Fitting a nanobody to a T9SS sorting domain

How does a binder grip a surface where greasy side chains lie next to long, charged ones? Burying hydrophobic groups pays, but stripping water from a charge or a backbone carbonyl is costly unless a partner takes its place. That is the problem posed by this site, a patch of strands and loops on a T9SS type A sorting domain-containing protein from the Bacteroidota/Chlorobiota group.

Target sequence: MYINWTCLGEPMGAAYLVVQDELCLNYPKEVQLVSSEIPTDYILEQNYPNPFNPSTNIKYALADDGMVKLAVYNILGEEVAVLVETGQVAGNYAVQFNAADLPSGMYIYRLQTNNFSSIKKLMVIK

Starting nanobody: QVQLVESGGGLVQAGGSLRLSCAASRSDSIIFLMGWYRQAPGKQRELVADIFLLGNTYYADSVKGRFTIARDNAKNTAYLQMNSLKPEDTAVYYCNALYFDGGIFDLWGQGTQVTVSS

Predicted structure:
Amino acid sequence: MYINWTCLGEPMGAAYLVVQDELCLNYPKEVQLVSSEIPTDYILEQNYPNPFNPSTNIKYALADDGMVKLAVYNILGEEVAVLVETGQVAGNYAVQFNAADLPSGMYIYRLQTNNFSSIKKLMVIK
Amino acid sequence: QVQLVESGGGLVQAGGSLRLSCAASRSDSIIFLMGWYRQAPGKQRELVADIFLLGNTYYADSVKGRFTIARDNAKNTAYLQMNSLKPEDTAVYYCNALYFDGGIFDLWGQGTQVTVSS
């Protein structure tokens, strides 16, 4: 088994361990690098479409390399989906969120990095 | 009209403590998320801490272990206890609340200056 040191989950270009089933980051299937231009600021964009059924896209920008978590919470504060939880280099990103298994209603998505955190609201409809 | 009333800022020496308070003026709204953002000169506004109605909390890495957020749901009031303050905590702190009133609405406070001298 080959282990890729770049997959140890260290931010800022650290080595990683690629372990398919546990620890290491797959790039989430729904995450794409949208542009190679380096952002000057972190940005969490409003999802589009919103409201949506059953899928929406969330775009964000990272000003620095590091660990990133993008997760969705219900209004009670329970984590109902994790869309991104991996190291990412500075850049512009998009991720698809499929809410087919979630009830209609309001949710919050939160972008968390070492240097920046922000939230936005989204609306799932039938 | 719902408003947020903020208090508790000021000047403190490094290593000191401050407690911020944020009260919603309208007690009949369900405020499901309350928290603080901060903005230092020349920097982006960043989320510092927040707390859901049922008590789930979030803290930015830069404040974990030093800041504590709590809320009193009966008073629609949140508190940010800031201990072991550092000069880099110097910023304007803005209270933020998300509430239900036929939809989801954002409220922002006017901001409270916190200055930490070395």

Numbering runs sequentially along each chain, without an antibody scheme. All structures and effects here come from computational prediction, and none is measured.

The target's strands present Ile108, Ile119 and Met106 alongside Arg110 and Lys121, while a neighboring loop carries Ile75, Leu76, Gly77 and Glu78. Each candidate mutates the nanobody and is compared with the incumbent, the best design so far. Its mutations carry forward only if it improves on that design.

1. Due to Asp106→Gly in CDR3, the predicted interaction is undermined. The aspartate only grazes the target's Lys121, yet without it the model cannot place the nanobody reliably. Glycine removes a charge complementary to that lysine and may also loosen the loop. The starting design remains the incumbent.

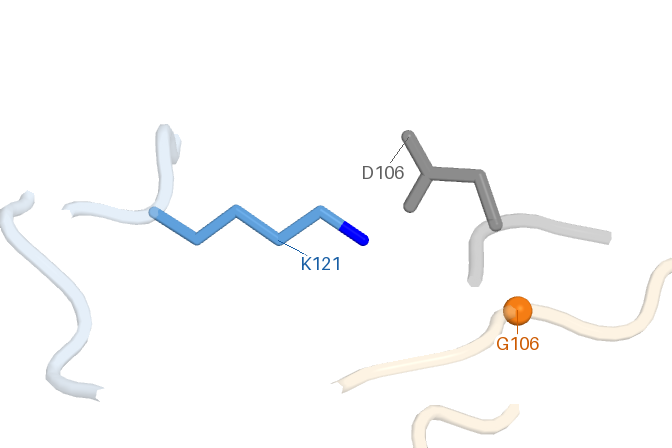
Asp106→Gly near the target's Lys121, with the old side chain in gray, the new in orange and target residues in blue, as in all the close-ups. Throughout, dashed lines are the polar contacts of just the one model drawn; the text goes by what most predictions agree on, which may be fewer bonds.

2. With Leu54→Pro in CDR2 and Leu98→Ile in CDR3, predicted affinity goes down. Leu54 rests on the target's Leu76, and Leu98 brushes its Ile108, Ile119 and Lys121. The candidate has no dependable pose. Proline restricts the backbone and isoleucine branches closer to it than leucine does, so either could disturb the fit.

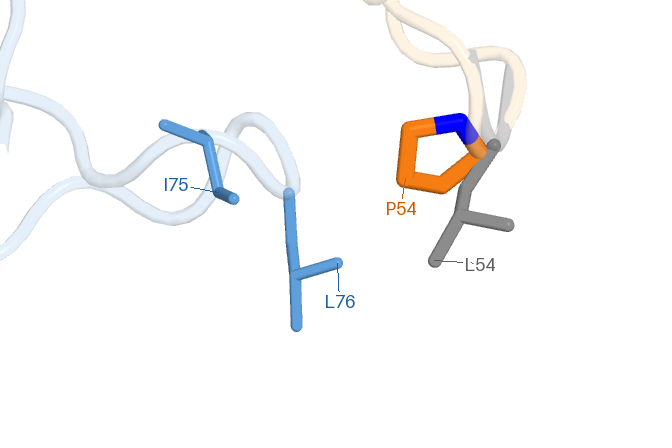
Leu54→Pro, laid onto the earlier design's pose, beside the target's Ile75 and Leu76.

3. Our model suggests that Asp50→Tyr in CDR2, together with Phe105→Val in CDR3, severely hinders recognition of the target. Asp50 forms a salt bridge with the target's Arg110, whereas Phe105 only skims its Lys121. The binding mode becomes uncertain. Losing the salt bridge is the likelier cause, though the two mutations are not separated.

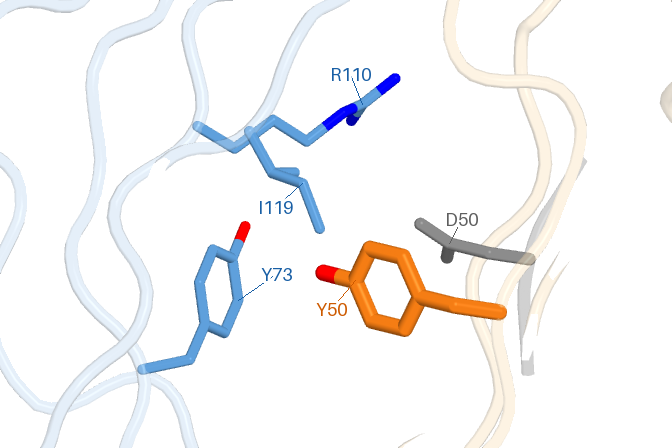
Asp50→Tyr among the target's Tyr73, Arg110 and Ile119.

4. Under Asn56→Ser in CDR2, the computed interaction is essentially undisturbed. Asparagine lies against the target's Gly77 and hydrogen-bonds to its backbone, while the shorter serine hardly reaches it. That bond seems to be worth little, perhaps because water can replace it. The incumbent keeps Asn56.

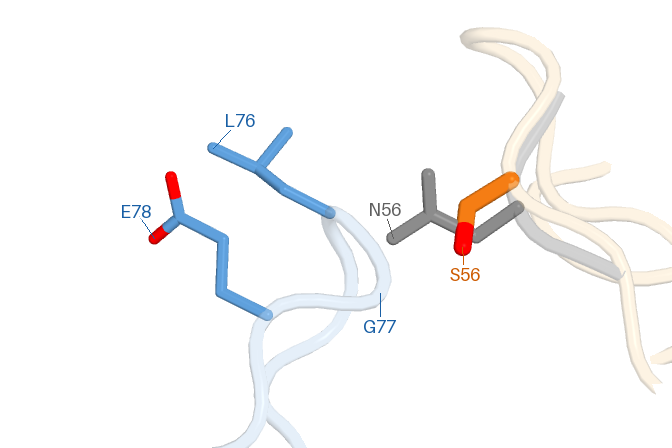
Asn56→Ser next to the target's Leu76, Gly77 and Glu78.

5. Predicted affinity falls steeply with Phe52→Thr in CDR2. The phenyl ring spans the target's Ile75, Leu76, Gly77 and Ile108, covering both loop and strand. With threonine, no convincing complex emerges. A small polar side chain presumably cannot fill this broad, largely hydrophobic space.

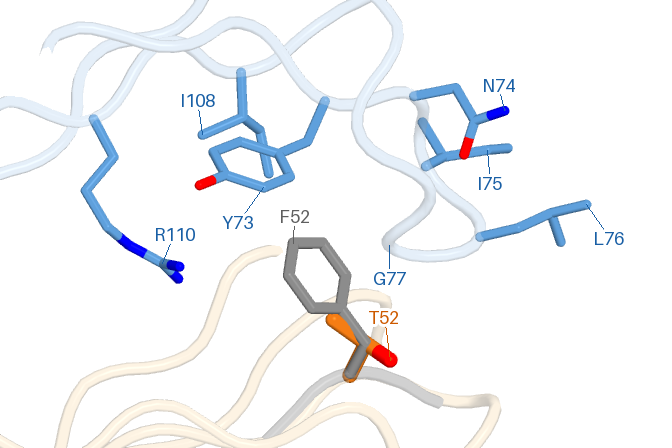
Phe52→Thr, laid onto the earlier design's pose, with the target's Tyr73, Asn74 to Gly77, Ile108 and Arg110.

6. The model suggests that Leu33→Lys in CDR1 greatly weakens recognition. Leucine makes only light contact with the target's Ile108 and Ile119, but the lysine candidate cannot be docked with any assurance. A positive charge probably sits badly beside these isoleucines, and leucine's shape may also help support the nanobody's own loops.

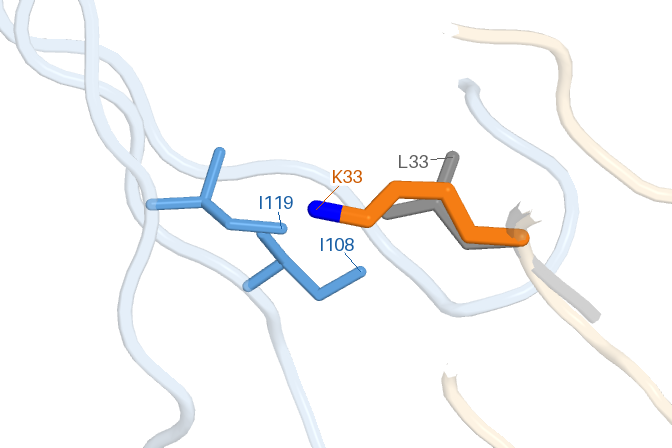
Leu33→Lys, laid onto the earlier design's pose, facing the target's Ile108 and Ile119.

7. Due to Phe32→Arg in CDR1 and Phe52→Ile in CDR2, the modelled interaction is badly undermined. Both rings lie against the target's Ile75 and Ile108, and without them the pose is unresolved. This fits the need for a ring at position 52 suggested by candidate 5, but says little about position 32 alone.

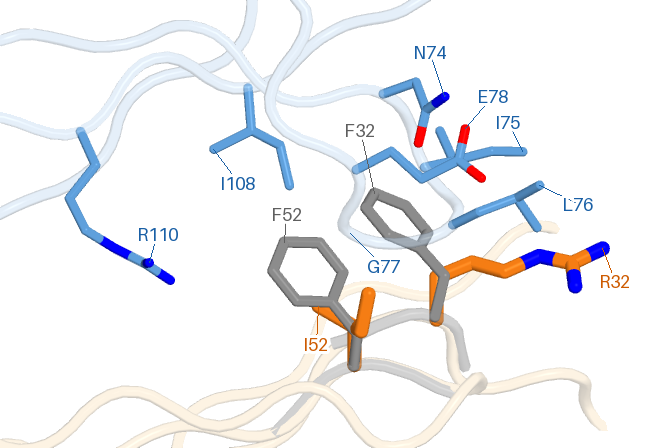
Phe32→Arg and Phe52→Ile, laid onto the earlier design's pose, with the target's Asn74 to Glu78, Ile108 and Arg110.

8. With Phe32→Thr alone, predicted affinity goes up. Threonine keeps the contacts with the target's Ile75 and Ile108 and adds a hydrogen bond to the Ile75 backbone, which a phenyl ring cannot offer. The nanobody also seems to resettle: its Phe52 reaches the target's Tyr73 and its Leu54 reaches Glu78, while framework Gln44 lets go of the target's Asp41, Tyr42 and Phe116. This candidate becomes the incumbent.

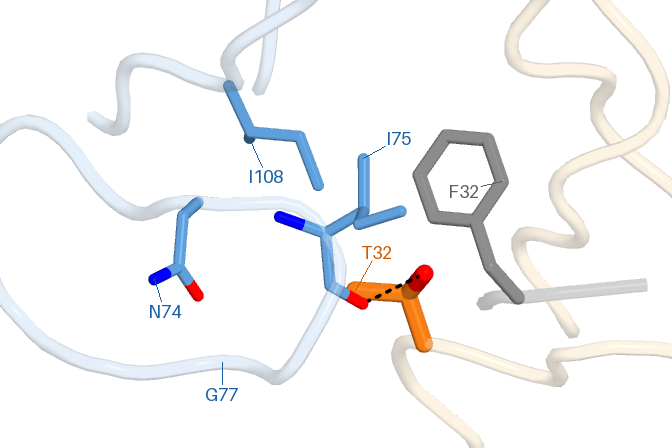
Phe32→Thr beside the target's Asn74, Ile75, Gly77 and Ile108.

9. Our model suggests that Gly103→Asp in CDR3 enhances recognition. Glycine has no lasting contact, whereas aspartate forms a salt bridge with the target's Lys121. It takes over from the nanobody's Asp106, which holds that lysine in the incumbent, so the gain may reflect a better placed charge. The nanobody's Phe52 also gains contact with the target's Ile108. Asp103 carries forward.

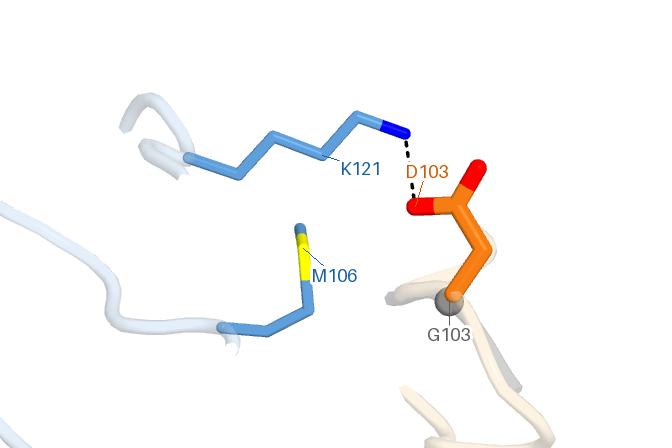
Gly103→Asp near the target's Met106 and Lys121.

10. Owing to Gly102→Glu, next door in CDR3, the predicted interaction suffers. Glycine brushes the target's Met106, but glutamate finds no stable partner. A new hydrogen bond from the nanobody's Asp61 to the target's Asn114 does not compensate. Extra negative charge evidently is not enough, and the loop may need glycine's flexibility. Gly102 stays.

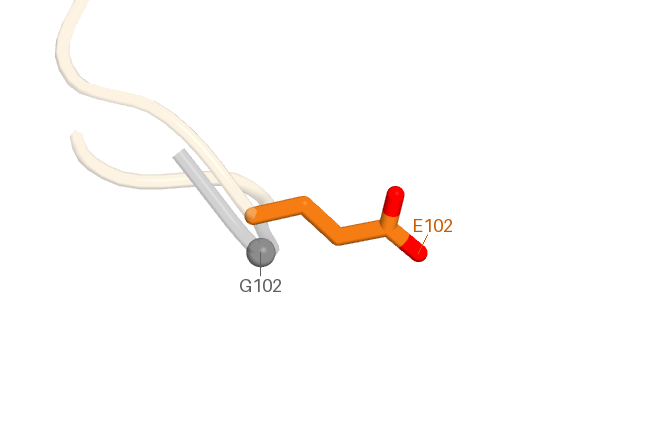
Gly102→Glu, with no target residue close enough to be drawn.

11. Computed affinity drops sharply with Leu33→Tyr. Leucine now just grazes the target's Arg110 and Ile119, while tyrosine presses against Ile108 and Ile119. Elsewhere, the nanobody's Phe100 loses the target's Met106, and Gln44 returns to the target's Asp41 and Tyr42. The ring may be wedging the nanobody out of position. Since lysine also fares badly, leucine's moderate size and nonpolar character seem to suit this spot, and it stays.

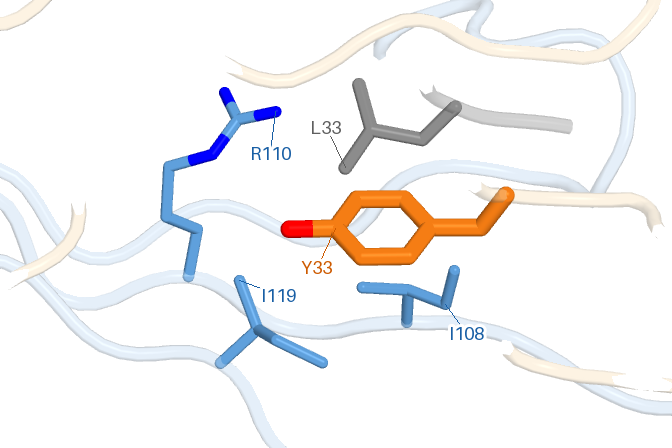
Leu33→Tyr among the target's Ile108, Arg110 and Ile119.

12. The model suggests that Leu54→Thr with Asn56→Thr improves recognition. Position 54 trades the target's Leu76 for Gly77 while keeping Glu78, and position 56 gives up its faint touch on Gly77. The nanobody's Ile30 now meets the target's Ile75, and its Tyr58 gains contact with Arg110 and a hydrogen bond to the Thr113 backbone. CDR2 appears to seat better, although neither mutation can be credited alone. Both join the incumbent.

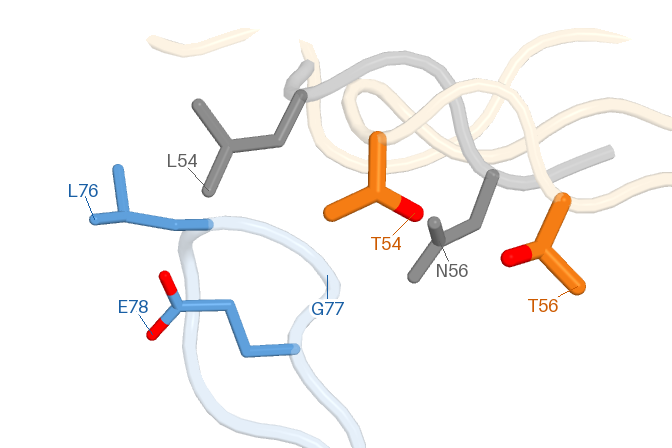
Leu54→Thr and Asn56→Thr along the target's Leu76, Gly77 and Glu78.

13. Due to Leu53→Trp and Tyr58→His in CDR2, the predicted interaction is weakened. Tryptophan lies on the target's Leu76 as leucine does. Histidine keeps the target's Arg110 and Gln112, but loses Ser117 and swaps the Thr113 backbone bond for one to Gln112. The nanobody's Ile30 and Thr54 also shed contacts. Shorter reach at 58 or added bulk at 53 could be responsible, and neither is kept.

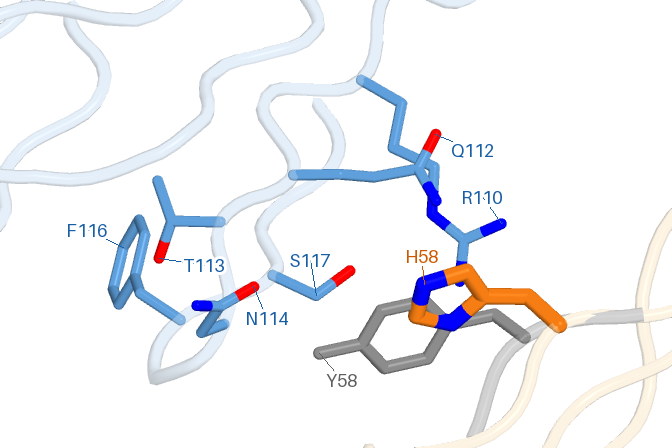
Tyr58→His with the target's Arg110, Gln112, Thr113, Asn114, Phe116 and Ser117.

14. With Leu53→Arg and Thr54→Gly, predicted affinity rises. Arginine still rests on the target's Leu76, as its long aliphatic stem allows. Position 54 exchanges its packing against the target's Gly77 and Glu78 for a backbone-to-backbone hydrogen bond with Gly77, plausibly because glycine permits a closer approach. The nanobody's Phe52 gains the target's Arg110 and its Thr56 gains Tyr73, though Ile30, Tyr58 and Phe100 give up some contact. The pair carries forward.

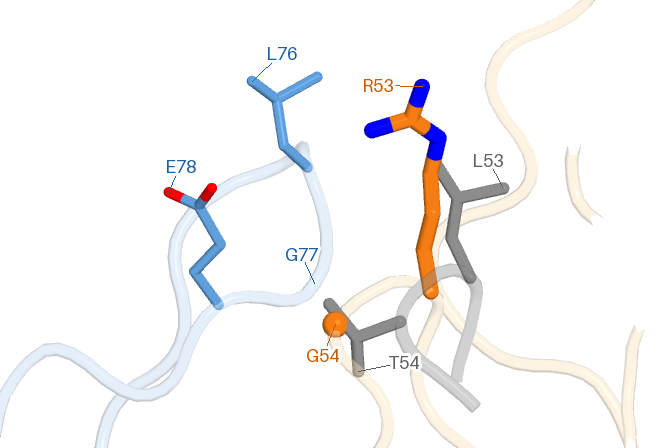
Leu53→Arg and Thr54→Gly against the target's Leu76, Gly77 and Glu78.

15. Our model suggests that the reversion Arg53→Leu strongly hinders recognition. Leucine still contacts the target's Leu76, yet the Gly54 backbone bond disappears, as do the nanobody's contacts from Phe52 to Arg110 and from Thr56 to Tyr73. Renewed packing by its Ile30, Phe100 and Ile104 does not make up for this. Gly54 alone therefore cannot explain the preceding gain, and Arg53 stays.

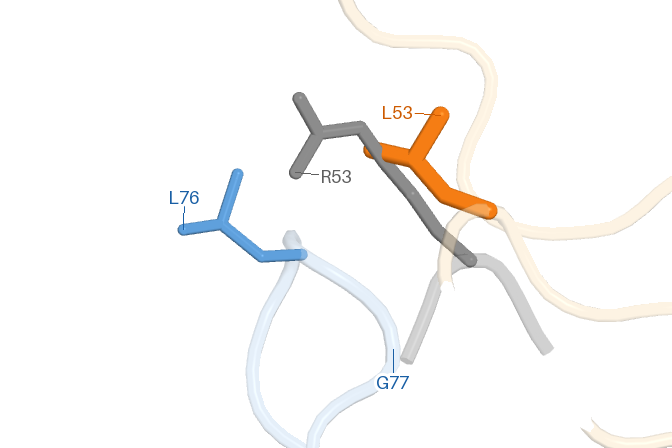
Arg53→Leu beside the target's Leu76 and Gly77.

16. Due to Arg53→His, the modelled interaction is heavily undermined. Histidine scarcely reaches the target's Leu76, and the same contacts from the nanobody's Phe52, Gly54 and Thr56 vanish. Neither a hydrophobic chain nor a polar ring replaces arginine. Its length and charge may hold CDR2 in place near the target's acidic Glu78 and Glu79, but no salt bridge appears to confirm this. The incumbent stands.

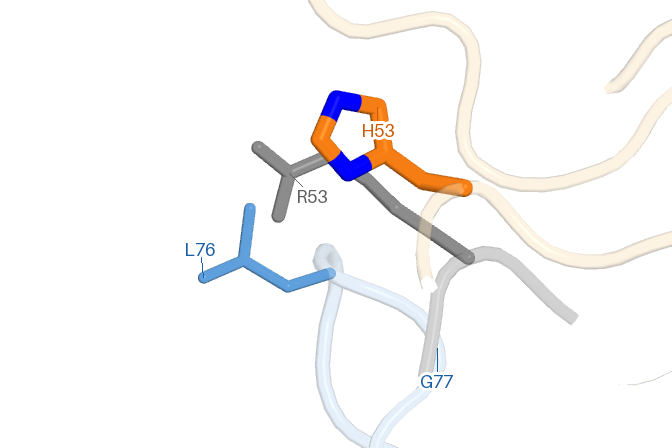
Arg53→His beside the target's Leu76 and Gly77.

17. Predicted affinity declines with Tyr59→Val in CDR2 and Phe100→Leu in CDR3. Neither residue at 59 engages the target consistently, and both residues at 100 contact its Ile75. However, the nanobody's Phe52 loses the target's Ile108, and its Tyr58 loses the Thr113 bond. The larger rings may brace the binding surface, but the contacts do not show which matters. Both mutations are dropped.

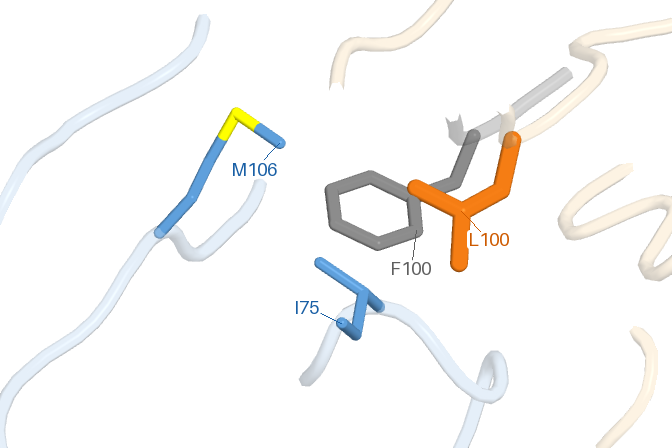
Phe100→Leu near the target's Ile75 and Met106.

18. The model suggests that Thr32→Ser makes little difference to recognition. Serine keeps the hydrogen bond to the target's Ile75 backbone but, lacking a methyl group, no longer packs against that residue. The nanobody's Ile30 loses the target's Leu76, while its Ile104 gains Met106 and Ile108. The hydroxyl seems to be the useful feature, and the incumbent retains Thr32.

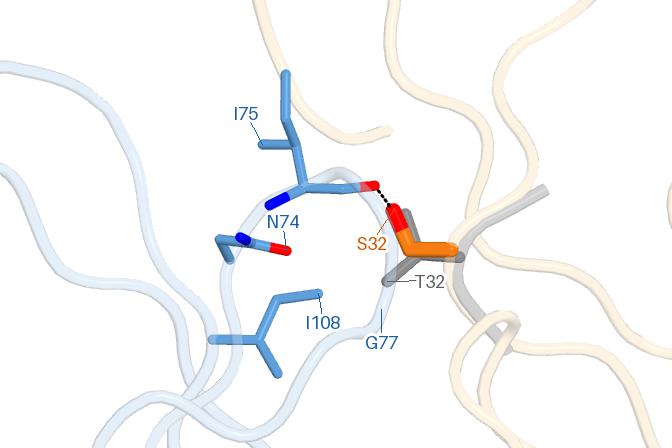
Thr32→Ser beside the target's Asn74, Ile75, Gly77 and Ile108.

The best design overall is candidate 14, which differs from the start by Phe32→Thr, Leu53→Arg, Leu54→Gly, Asn56→Thr and Gly103→Asp. Its predicted interaction is far better than the starting nanobody's, and its interface is modelled with confidence.

Final sequence: QVQLVESGGGLVQAGGSLRLSCAASRSDSIITLMGWYRQAPGKQRELVADIFRGGTTYYADSVKGRFTIARDNAKNTAYLQMNSLKPEDTAVYYCNALYFDGDIFDLWGQGTQVTVSS

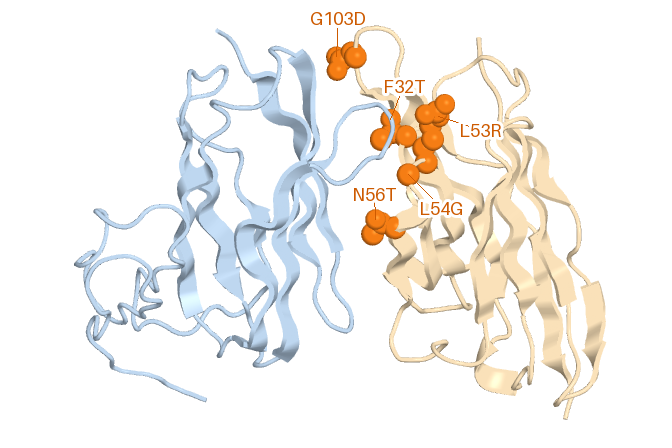
The whole final complex, with the target in pale blue, the nanobody in pale orange and the side chains that differ from the start as orange spheres.

What does this target want? The predictions favor a binder that pairs with the exposed backbone of its Ile75 to Gly77 loop: a small hydroxyl side chain at nanobody position 32 for Ile75, and glycine at 54, accompanied by arginine at 53, for Gly77. They favor phenylalanine at 52, spanning the target's Tyr73, Gly77, Ile108 and Arg110, and aspartates at 50 and 103 to meet its Arg110 and Lys121. Tyr58 and Phe100 look worth keeping for their contacts around the target's Thr113 and Ile75, although they, like Asp50, are changed only in pairs.

The predictions argue against charge or a bulky ring in place of the nanobody's Leu33, smaller side chains at 52, leucine or histidine at 53 beside Gly54, and an unpartnered acid at 102. Even residues with faint contacts, such as Leu33 and Asp106 in the starting nanobody, can be costly to replace.